# Designing a minibinder against a DUF4262 domain

A tryptophan on one of the target's helices lines this site, next to a strand whose backbone is available for pairing. The target is a DUF4262 domain-containing protein from Bacteroidota, possibly one domain of it, and the binder is a 63-residue miniprotein. All structures and binding effects here are computed; none are measured.

Target: MNFFYFDDPERKLDAWSRDMMDKHGWYVHFVPNDDNFPNHINYHTHGLPESFGHPDLQICFPLSTEVAHQILSCIIDQIKNGEHFEPNRRYEKKVGNNLSVEFIEAIEYNRKLLRVVFPNKDGNYEGEVFSAQFEYTGI

Starting binder: MSKFPFYLTYKDKEFAVTIDLDTGTLRVEYFDGDDDDYIREVKVKKGEYQKELMKLLKEFINR

Structure prediction before any mutation:
Amino acid sequence: MNFFYFDDPERKLDAWSRDMMDKHGWYVHFVPNDDNFPNHINYHTHGLPESFGHPDLQICFPLSTEVAHQILSCIIDQIKNGEHFEPNRRYEKKVGNNLSVEFIEAIEYNRKLLRVVFPNKDGNYEGEVFSAQFEYTGI
Amino acid sequence: MSKFPFYLTYKDKEFAVTIDLDTGTLRVEYFDGDDDDYIREVKVKKGEYQKELMKLLKEFINR
Repeated sequence: MNFFYFDDPERKLDAWSRDMMDKHGWYVHFVPNDDNFPNHINYHTHGLPESFGHPDLQICFPLSTEVAHQILSCIIDQIKNGEHFEPNRRYEKKVGNNLSVEFIEAIEYNRKLLRVVFPNKDGNYEGEVFSAQFEYTGI
Repeated sequence: MSKFPFYLTYKDKEFAVTIDLDTGTLRVEYFDGDDDDYIREVKVKKGEYQKELMKLLKEFINR
């Protein structure tokens, strides 16, 4: 099936994604929701279940593209070394230089994701947190 | 690990993007065109990749 559609945009995506899976076993898909509404940013992975037996990851927090990718790469390196992240559990100092995070389960378009959720400025989830990261994004 | 490739969907258009932190390079390929007309590669200051990326996406869409 796939090779008959190589020349259209959907086939270019398929070729690109196969190349990423061959080279790395995973890739990131970035979907900005609105040019003027940066709080609805969606970064998510493909390939982690197939390559590493782990749910794909998602970030819905207004990070720059390079920071989001660095955070995902850091988490995935830990997965490659045997870590299996669970939702609703605090992971102390797991990201970058001493950032603690939690994960929540998200289901979007019948796809199970493990969403990285970030604490407030005080380092917890009890006070004011960035609430948009808990919302359904549609992808 | 110095290169961060990702796929991007913006306003129903598809792009392949690579950020190369070692060279300070951002490469964007717009899938609805040929390679010569729809590839941009630019030098980017540290911390400005998101701003430059969004600028390039808008330029491709508005062409």

Initially, the binder's first strand pairs with the target's Val28 and Phe30. Binder Tyr7 and Phe31 face the target helix bearing Lys12, Leu13 and Trp16, while the binder's helix meets target Ser64, Thr65 and Glu66. Mutations are always in the binder, and each design is compared with the working design, the best so far.

## The paired strand and its flanks

Under proline 5 to serine, tyrosine 7 to phenylalanine, threonine 9 to aspartate and phenylalanine 31 to isoleucine, predicted affinity drops sharply. Strand pairing survives, but Ser5 only grazes the target's Met20, and Ile31 gives up target Pro9 and a backbone hydrogen bond to Lys12. Thinner packing may be responsible.

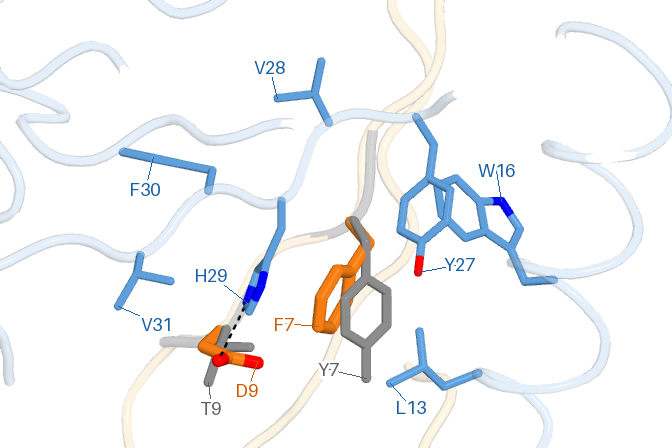
Tyrosine 7 to phenylalanine and threonine 9 to aspartate near target Trp16, His29 and Phe30, with old side chains gray, new ones orange and target residues blue. These views use one predicted model apiece and draw its polar contacts as dashes; the discussion ignores those that don't recur across predictions.

The form with phenylalanine 4 to valine, proline 5 to aspartate, glutamine 50 to leucine and isoleucine 61 to valine is predicted to grip more tightly. Leu50 trades a hydrogen bond to the target's Thr65 backbone for contact with Phe30, a natural partner for a greasy side chain. Position 5 gains a backbone hydrogen bond to target His69. Either could help, and all four mutations enter the working design.

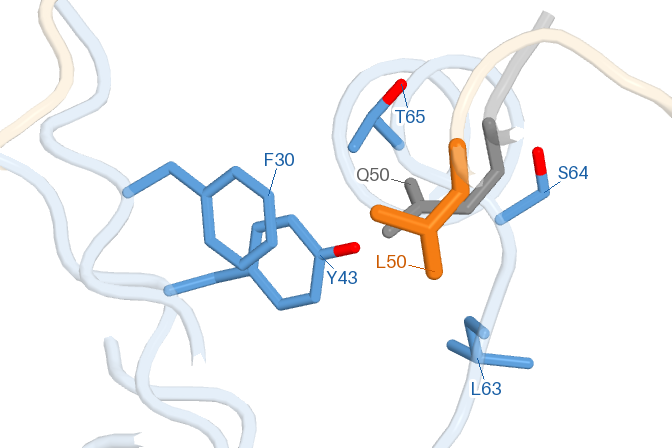
Glutamine 50 to leucine beside target Phe30, Ser64 and Thr65.

Once glutamate 14 to aspartate, leucine 21 to glutamate and phenylalanine 31 to glycine are introduced, the modelled interaction weakens greatly. Glycine has no side chain to cover the target's Lys12, Leu13 and Trp16, and Glu21 puts a negative charge beside target Glu66.

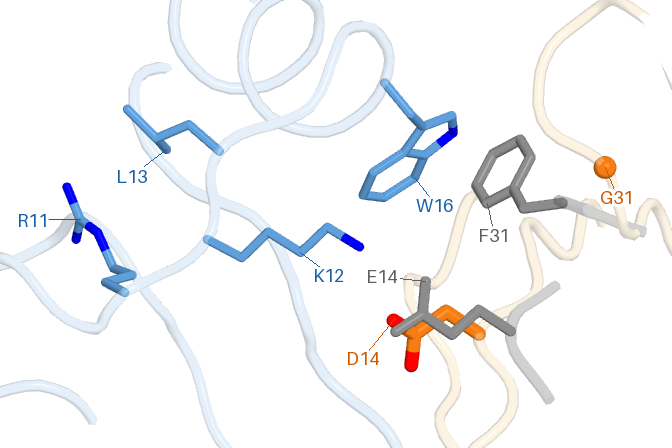
Phenylalanine 31 to glycine and glutamate 14 to aspartate near target Lys12, Leu13 and Trp16.

Applied together, aspartate 5 to glutamine, phenylalanine 6 to histidine, phenylalanine 31 to tyrosine and leucine 50 to histidine are predicted to be very detrimental. Both histidines hydrogen-bond to the target's Thr65, but that may not repay burying polar rings against Phe30. Tyr31 also loses target Trp16.

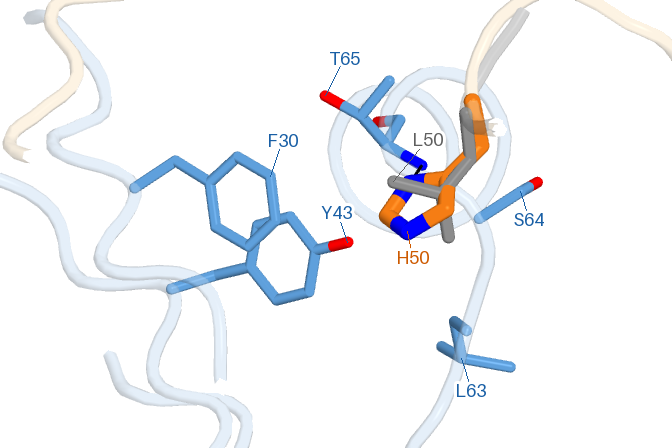
Leucine 50 to histidine beside target Phe30, Ser64 and Thr65.

Should phenylalanine 6 to tryptophan, tyrosine 7 to isoleucine and phenylalanine 31 to lysine be adopted, the target is expected to be held far more weakly. The binder cannot be placed reliably, so the new contacts are unknown. All three original rings lay against largely nonpolar target surface.

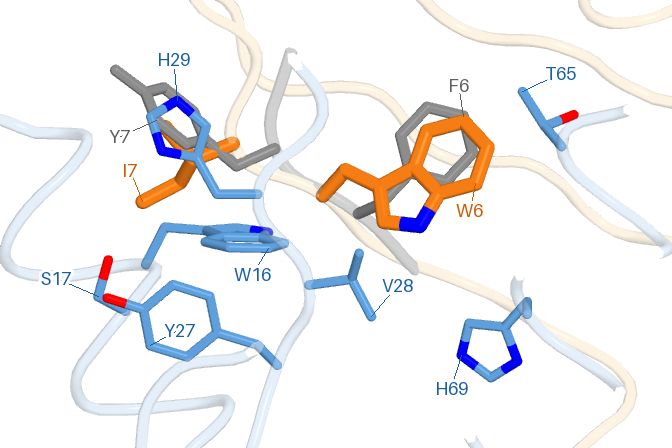
Tyrosine 7 to isoleucine and phenylalanine 6 to tryptophan near target Trp16, Val28 and His69.

Under phenylalanine 6 to tyrosine, tyrosine 7 to phenylalanine, leucine 8 to lysine and phenylalanine 31 to leucine, computed affinity falls steeply. The binding geometry is again uncertain. Lysine seems a poor replacement for a leucine that covered the target's Phe30 and Pro32, though that is only an inference.

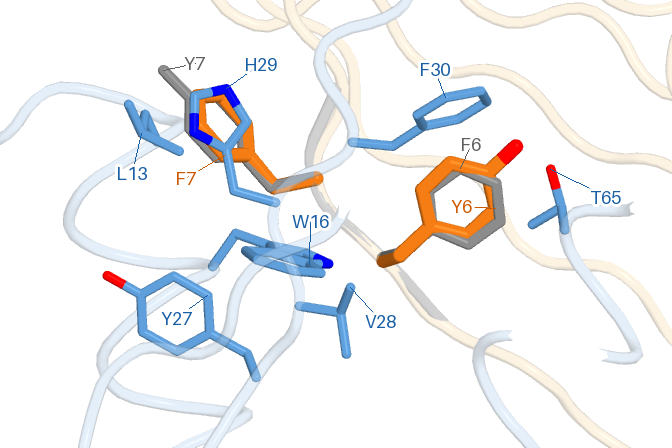
Tyrosine 7 to phenylalanine and phenylalanine 6 to tyrosine near target Trp16, Val28 and Phe30.

The form with tyrosine 7 to phenylalanine, leucine 8 to tryptophan, alanine 16 to valine and phenylalanine 31 to serine is predicted to grip far less tightly. No dependable arrangement emerges. Extra bulk might crowd the target's Phe30 and Trp16, and serine offers little of the old ring's nonpolar surface.

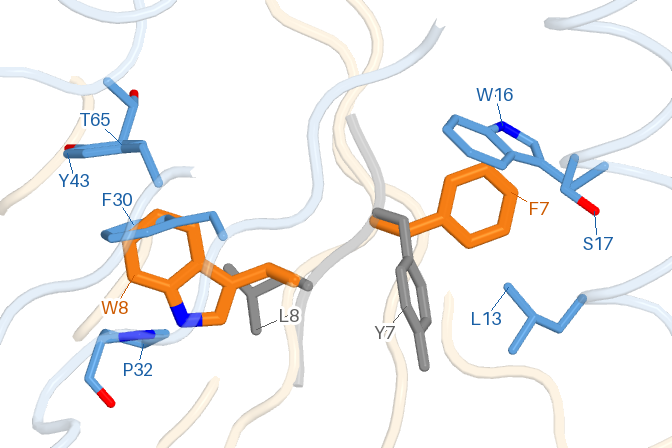
Tyrosine 7 to phenylalanine and leucine 8 to tryptophan, overlaid on the earlier design's pose near target Trp16, Phe30 and Pro32.

Once phenylalanine 6 to isoleucine, alanine 16 to histidine and leucine 50 to lysine are introduced, the modelled interaction weakens markedly. The binder shifts: Ile6 only brushes the target strand, while His16 and Lys50 find no stable partners. Losing the nonpolar contacts with target Trp16 and Phe30 is a plausible cause.

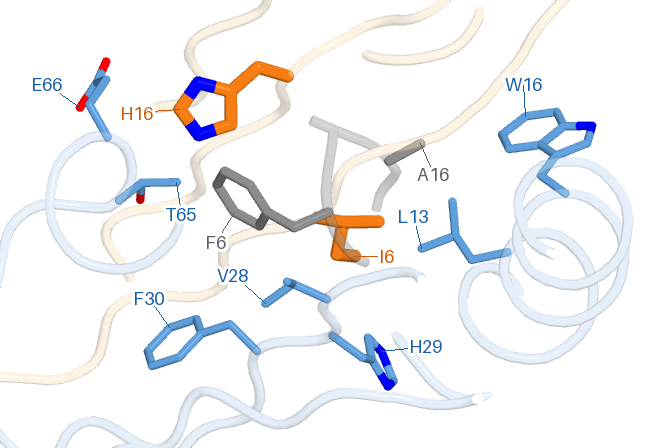
Phenylalanine 6 to isoleucine and alanine 16 to histidine near target Trp16, Val28 and Phe30.

Applied together, tyrosine 7 to leucine, leucine 8 to valine and glutamate 14 to asparagine are predicted to be beneficial. Leu7 keeps the strand pairing and the target's Leu13, Trp16 and His29, and adds Tyr27. Val8, whose branched shape suits strands, still covers target Phe30 and Pro32. Further along, binder Tyr10 gains a hydrogen bond and Lys11 a salt bridge to target Asp34. The strand may simply seat better, and this becomes the working design.

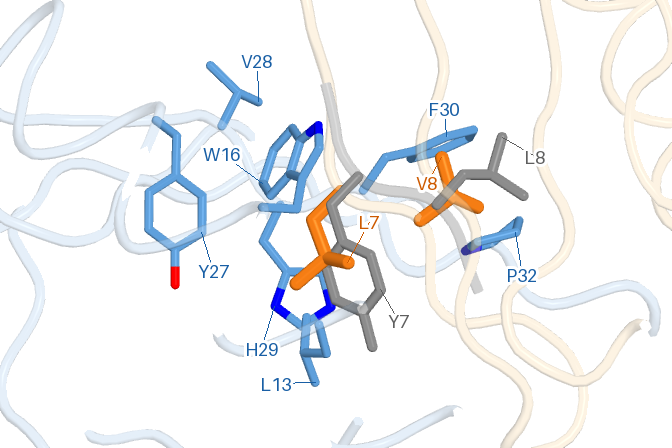
Tyrosine 7 to leucine and leucine 8 to valine near target Trp16, Tyr27, Phe30 and Pro32.

## The target loops around Asp34 and Glu66

Should tyrosine 10 to phenylalanine, glutamate 29 to lysine, aspartate 32 to arginine and tyrosine 49 to glutamine be adopted, the predicted hold is weaker. Phe10 loses the target's Asp34, Arg32 leaves Pro9, and Gln49 swaps packing against Glu66 for a hydrogen bond. Replacing two acids with bases may also be unwelcome near target Lys12.

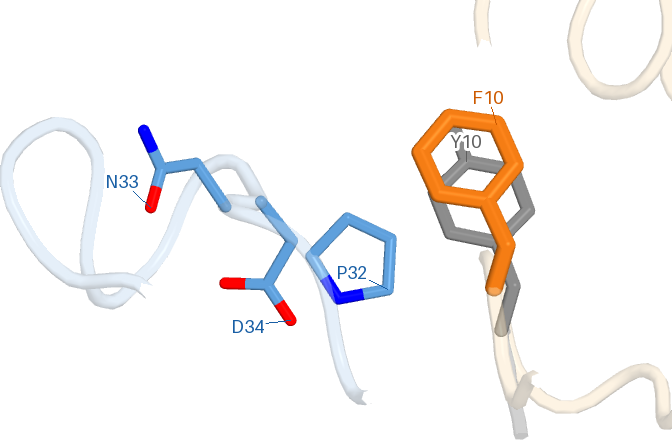
Tyrosine 10 to phenylalanine beside target Pro32 and Asp34.

Under leucine 21 to phenylalanine, tyrosine 49 to phenylalanine, leucine 50 to phenylalanine and leucine 57 to isoleucine, predicted affinity moves downward. In the working design, Leu50 touches the target's Phe30, Phe37, Ser64 and Thr65; the flatter phenylalanine keeps only Phe30 and Ser64. Phe49 nearly loses target Glu66, and the polar links to Asp34 disappear.

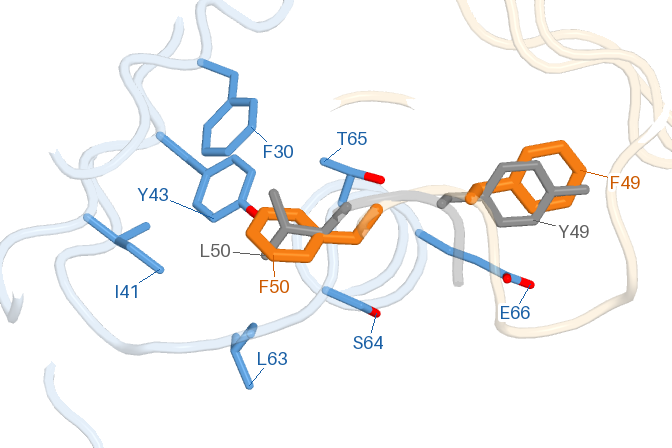
Leucine 50 to phenylalanine and tyrosine 49 to phenylalanine near target Phe30, Ser64 and Glu66.

The form with leucine 7 to tyrosine, phenylalanine 31 to leucine, tyrosine 38 to lysine and leucine 50 to phenylalanine is predicted to grip less tightly. Tyr7 adds a hydrogen bond to the target's His29, but Lys38 brings like charge near Lys12, and Leu31 retains only Leu13. Phe50 again misses target Phe37 and Thr65, though it reaches Ile41.

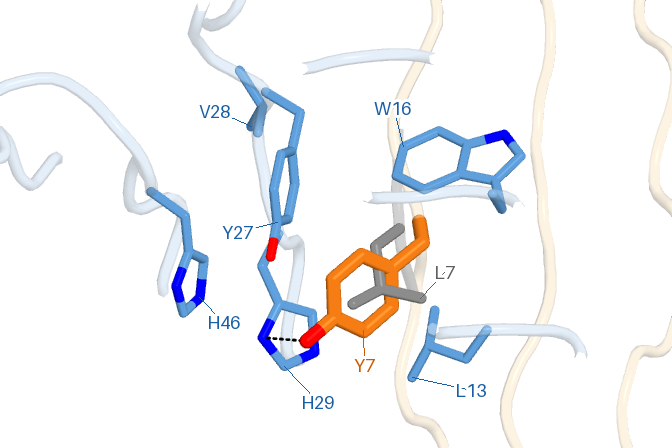
Leucine 7 to tyrosine near target Trp16, Tyr27 and His29.

Once aspartate 5 to glutamate, phenylalanine 6 to tryptophan, tyrosine 10 to glycine and phenylalanine 31 to valine are introduced, the modelled interaction weakens greatly. Glu5 forms a salt bridge with the target's Lys23, and Trp6 reaches Tyr43. These gains apparently cannot offset Gly10 abandoning target Pro32 and Asp34, and Val31 losing Pro9 and Trp16.

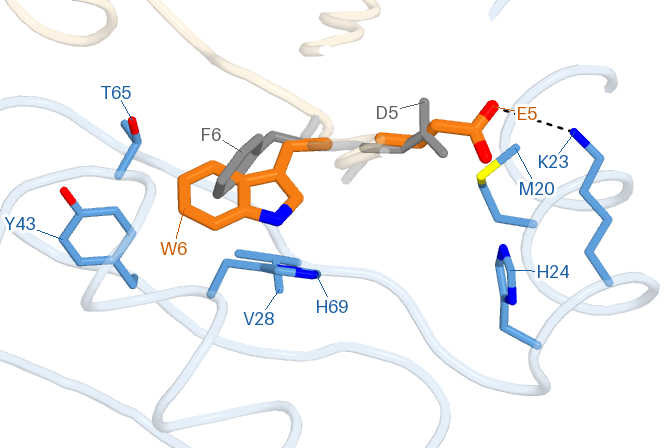
Phenylalanine 6 to tryptophan and aspartate 5 to glutamate near target Lys23, Val28 and Tyr43.

Applied together, valine 4 to tyrosine, aspartate 5 to histidine, phenylalanine 6 to isoleucine and tyrosine 10 to phenylalanine are predicted to be roughly neutral, so the working design stays. Tyr4 gains the target's Glu66 and a hydrogen bond to Gln70, perhaps balancing Ile6's loss of Thr65 and Phe10's loss of Asp34. Isoleucine at position 6 is therefore tolerable in some company.

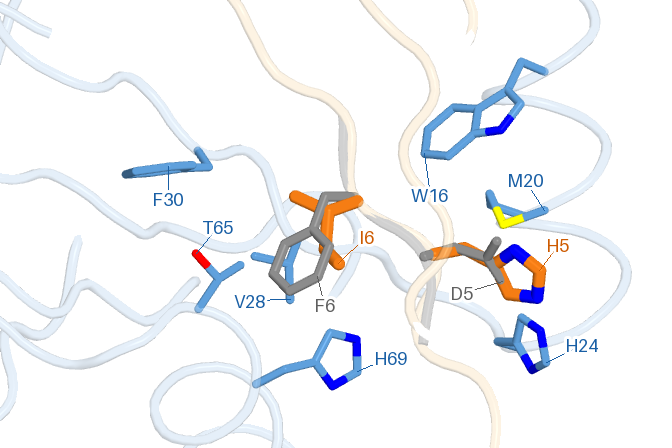
Phenylalanine 6 to isoleucine and aspartate 5 to histidine near target Met20, Val28 and His69.

## The Trp16 helix and the neighboring strand

Should tyrosine 10 to phenylalanine, isoleucine 19 to glutamine, phenylalanine 31 to leucine and isoleucine 39 to valine be adopted, the predicted hold is about equally tight. Leu31 keeps the target's Lys12 and Leu13, Gln19 hydrogen-bonds to Thr65, and binder Asp37 pairs with target Lys12. Both polar links to target Asp34 vanish, suggesting they are replaceable.

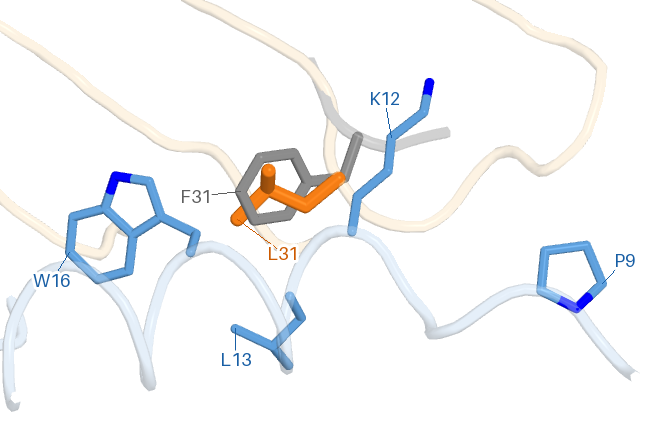
Phenylalanine 31 to leucine near target Lys12, Leu13 and Trp16.

Under aspartate 5 to serine, valine 8 to isoleucine, glutamate 29 to serine and leucine 57 to tyrosine, computed affinity drops sharply. Ser5 leaves the target's Met20, Ser29 and Tyr57 make no lasting contact, and the Asp34 links go. Ile8 keeps valine's partners. These modest changes do not fully explain so large a drop.

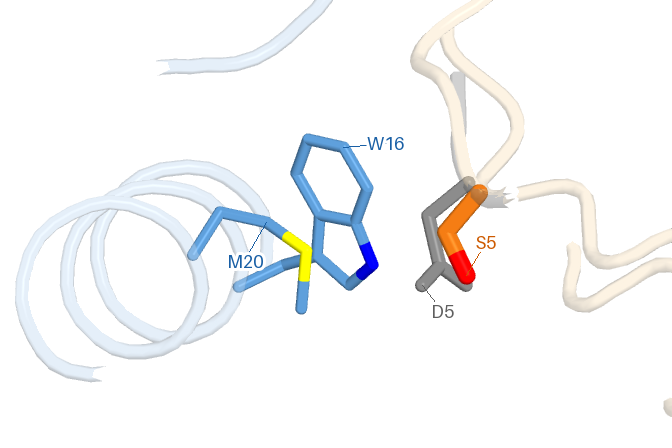
Aspartate 5 to serine beside target Trp16 and Met20.

The form with aspartate 5 to proline, tyrosine 10 to phenylalanine, phenylalanine 31 to leucine and lysine 58 to arginine is predicted to grip about as tightly. Pro5 still meets the target's Met20, Phe10 rests against Pro32 and Asp34, and Leu31 covers Lys12 and Leu13. Preserved packing seems sufficient without the tyrosine hydroxyl.

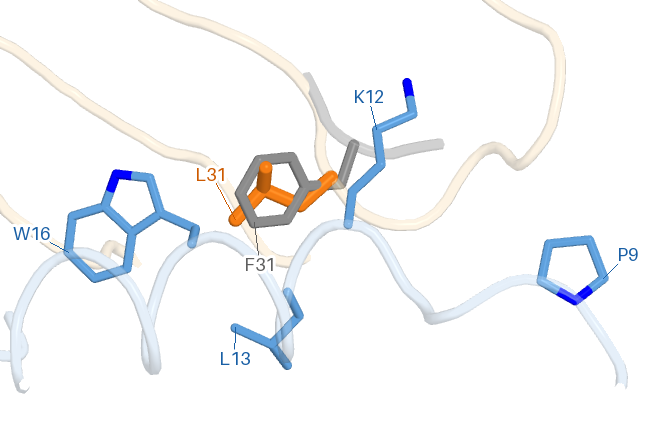
Phenylalanine 31 to leucine beside target Pro9, Lys12 and Leu13.

Once phenylalanine 31 to leucine, glycine 33 to glutamate and phenylalanine 60 to leucine are introduced, the modelled interaction persists essentially unaltered. Leu31 loses the target's Pro9 but keeps Trp16. Target Lys12 gains hydrogen bonds involving the backbone at binder positions 30 and 33, plus a salt bridge from binder Glu29. Position 60 stays outside the interface.

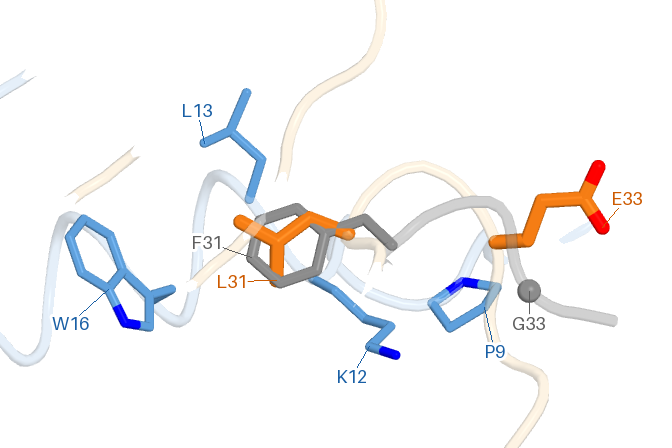
Phenylalanine 31 to leucine and glycine 33 to glutamate near target Lys12, Leu13 and Trp16.

Applied together, valine 8 to tryptophan, threonine 9 to tyrosine, phenylalanine 31 to leucine and tyrosine 49 to asparagine are predicted to be very detrimental. Tyr9 reaches the target's Val31 but loses threonine's hydrogen bond to His29, while binder Tyr10 comes off target Pro32 and the Asp34 links break. Since Leu31 is tolerated elsewhere, the bulkier strand residues are likelier suspects, though Asn49 may contribute.

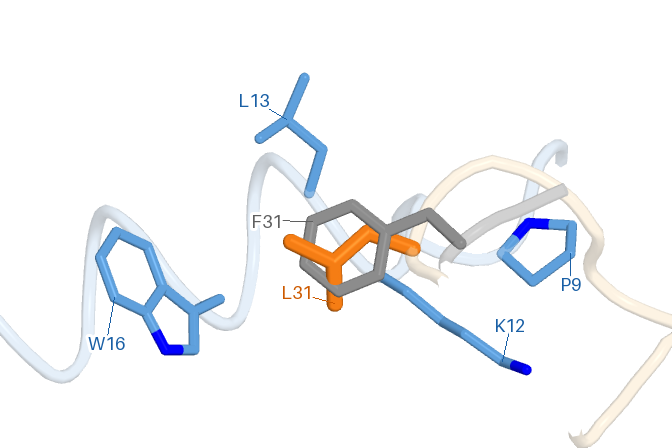
Phenylalanine 31 to leucine with target Pro9, Lys12, Leu13 and Trp16.

## What the target wants from a binder

The best design overall has a confidently modelled interface and is predicted to bind better than the start. It combines phenylalanine 4 to valine, proline 5 to aspartate, tyrosine 7 to leucine, leucine 8 to valine, glutamate 14 to asparagine, glutamine 50 to leucine and isoleucine 61 to valine.

Final binder: MSKVDFLVTYKDKNFAVTIDLDTGTLRVEYFDGDDDDYIREVKVKKGEYLKELMKLLKEFVNR

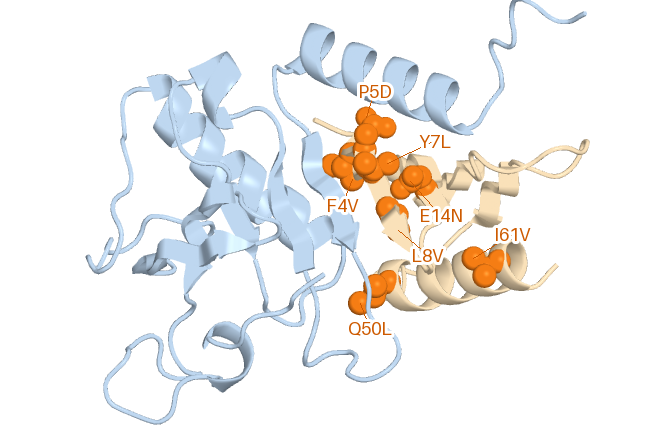
The final complex, with the target pale blue, the binder pale orange and side chains that differ from the start as orange spheres.

Mutations always came in groups, so individual preferences are inferences. The predictions favor a binder strand paired with the target's Val28 and Phe30 through positions 7 and 9. They favor a hydrophobic residue at 6, compact Leu7 and Val8, Thr9 for hydrogen bonding to target His29, and a ring at 10 over target Pro32. Position 5 tolerates several residues that keep contact with target Met20.

On the flanks, they favor phenylalanine or leucine at 31 against the target's Lys12, Leu13 and Trp16, small Ala16 beside that tryptophan, Leu50 against target Phe30, and Tyr49 along target Glu66.

They disfavor tryptophan at 6 or 8, small or polar residues at 31, histidine, lysine or phenylalanine at 50, and like charges near target Lys12 or Glu66. In these models, added hydrogen bonds and salt bridges are no dependable substitute for well-fitted nonpolar packing.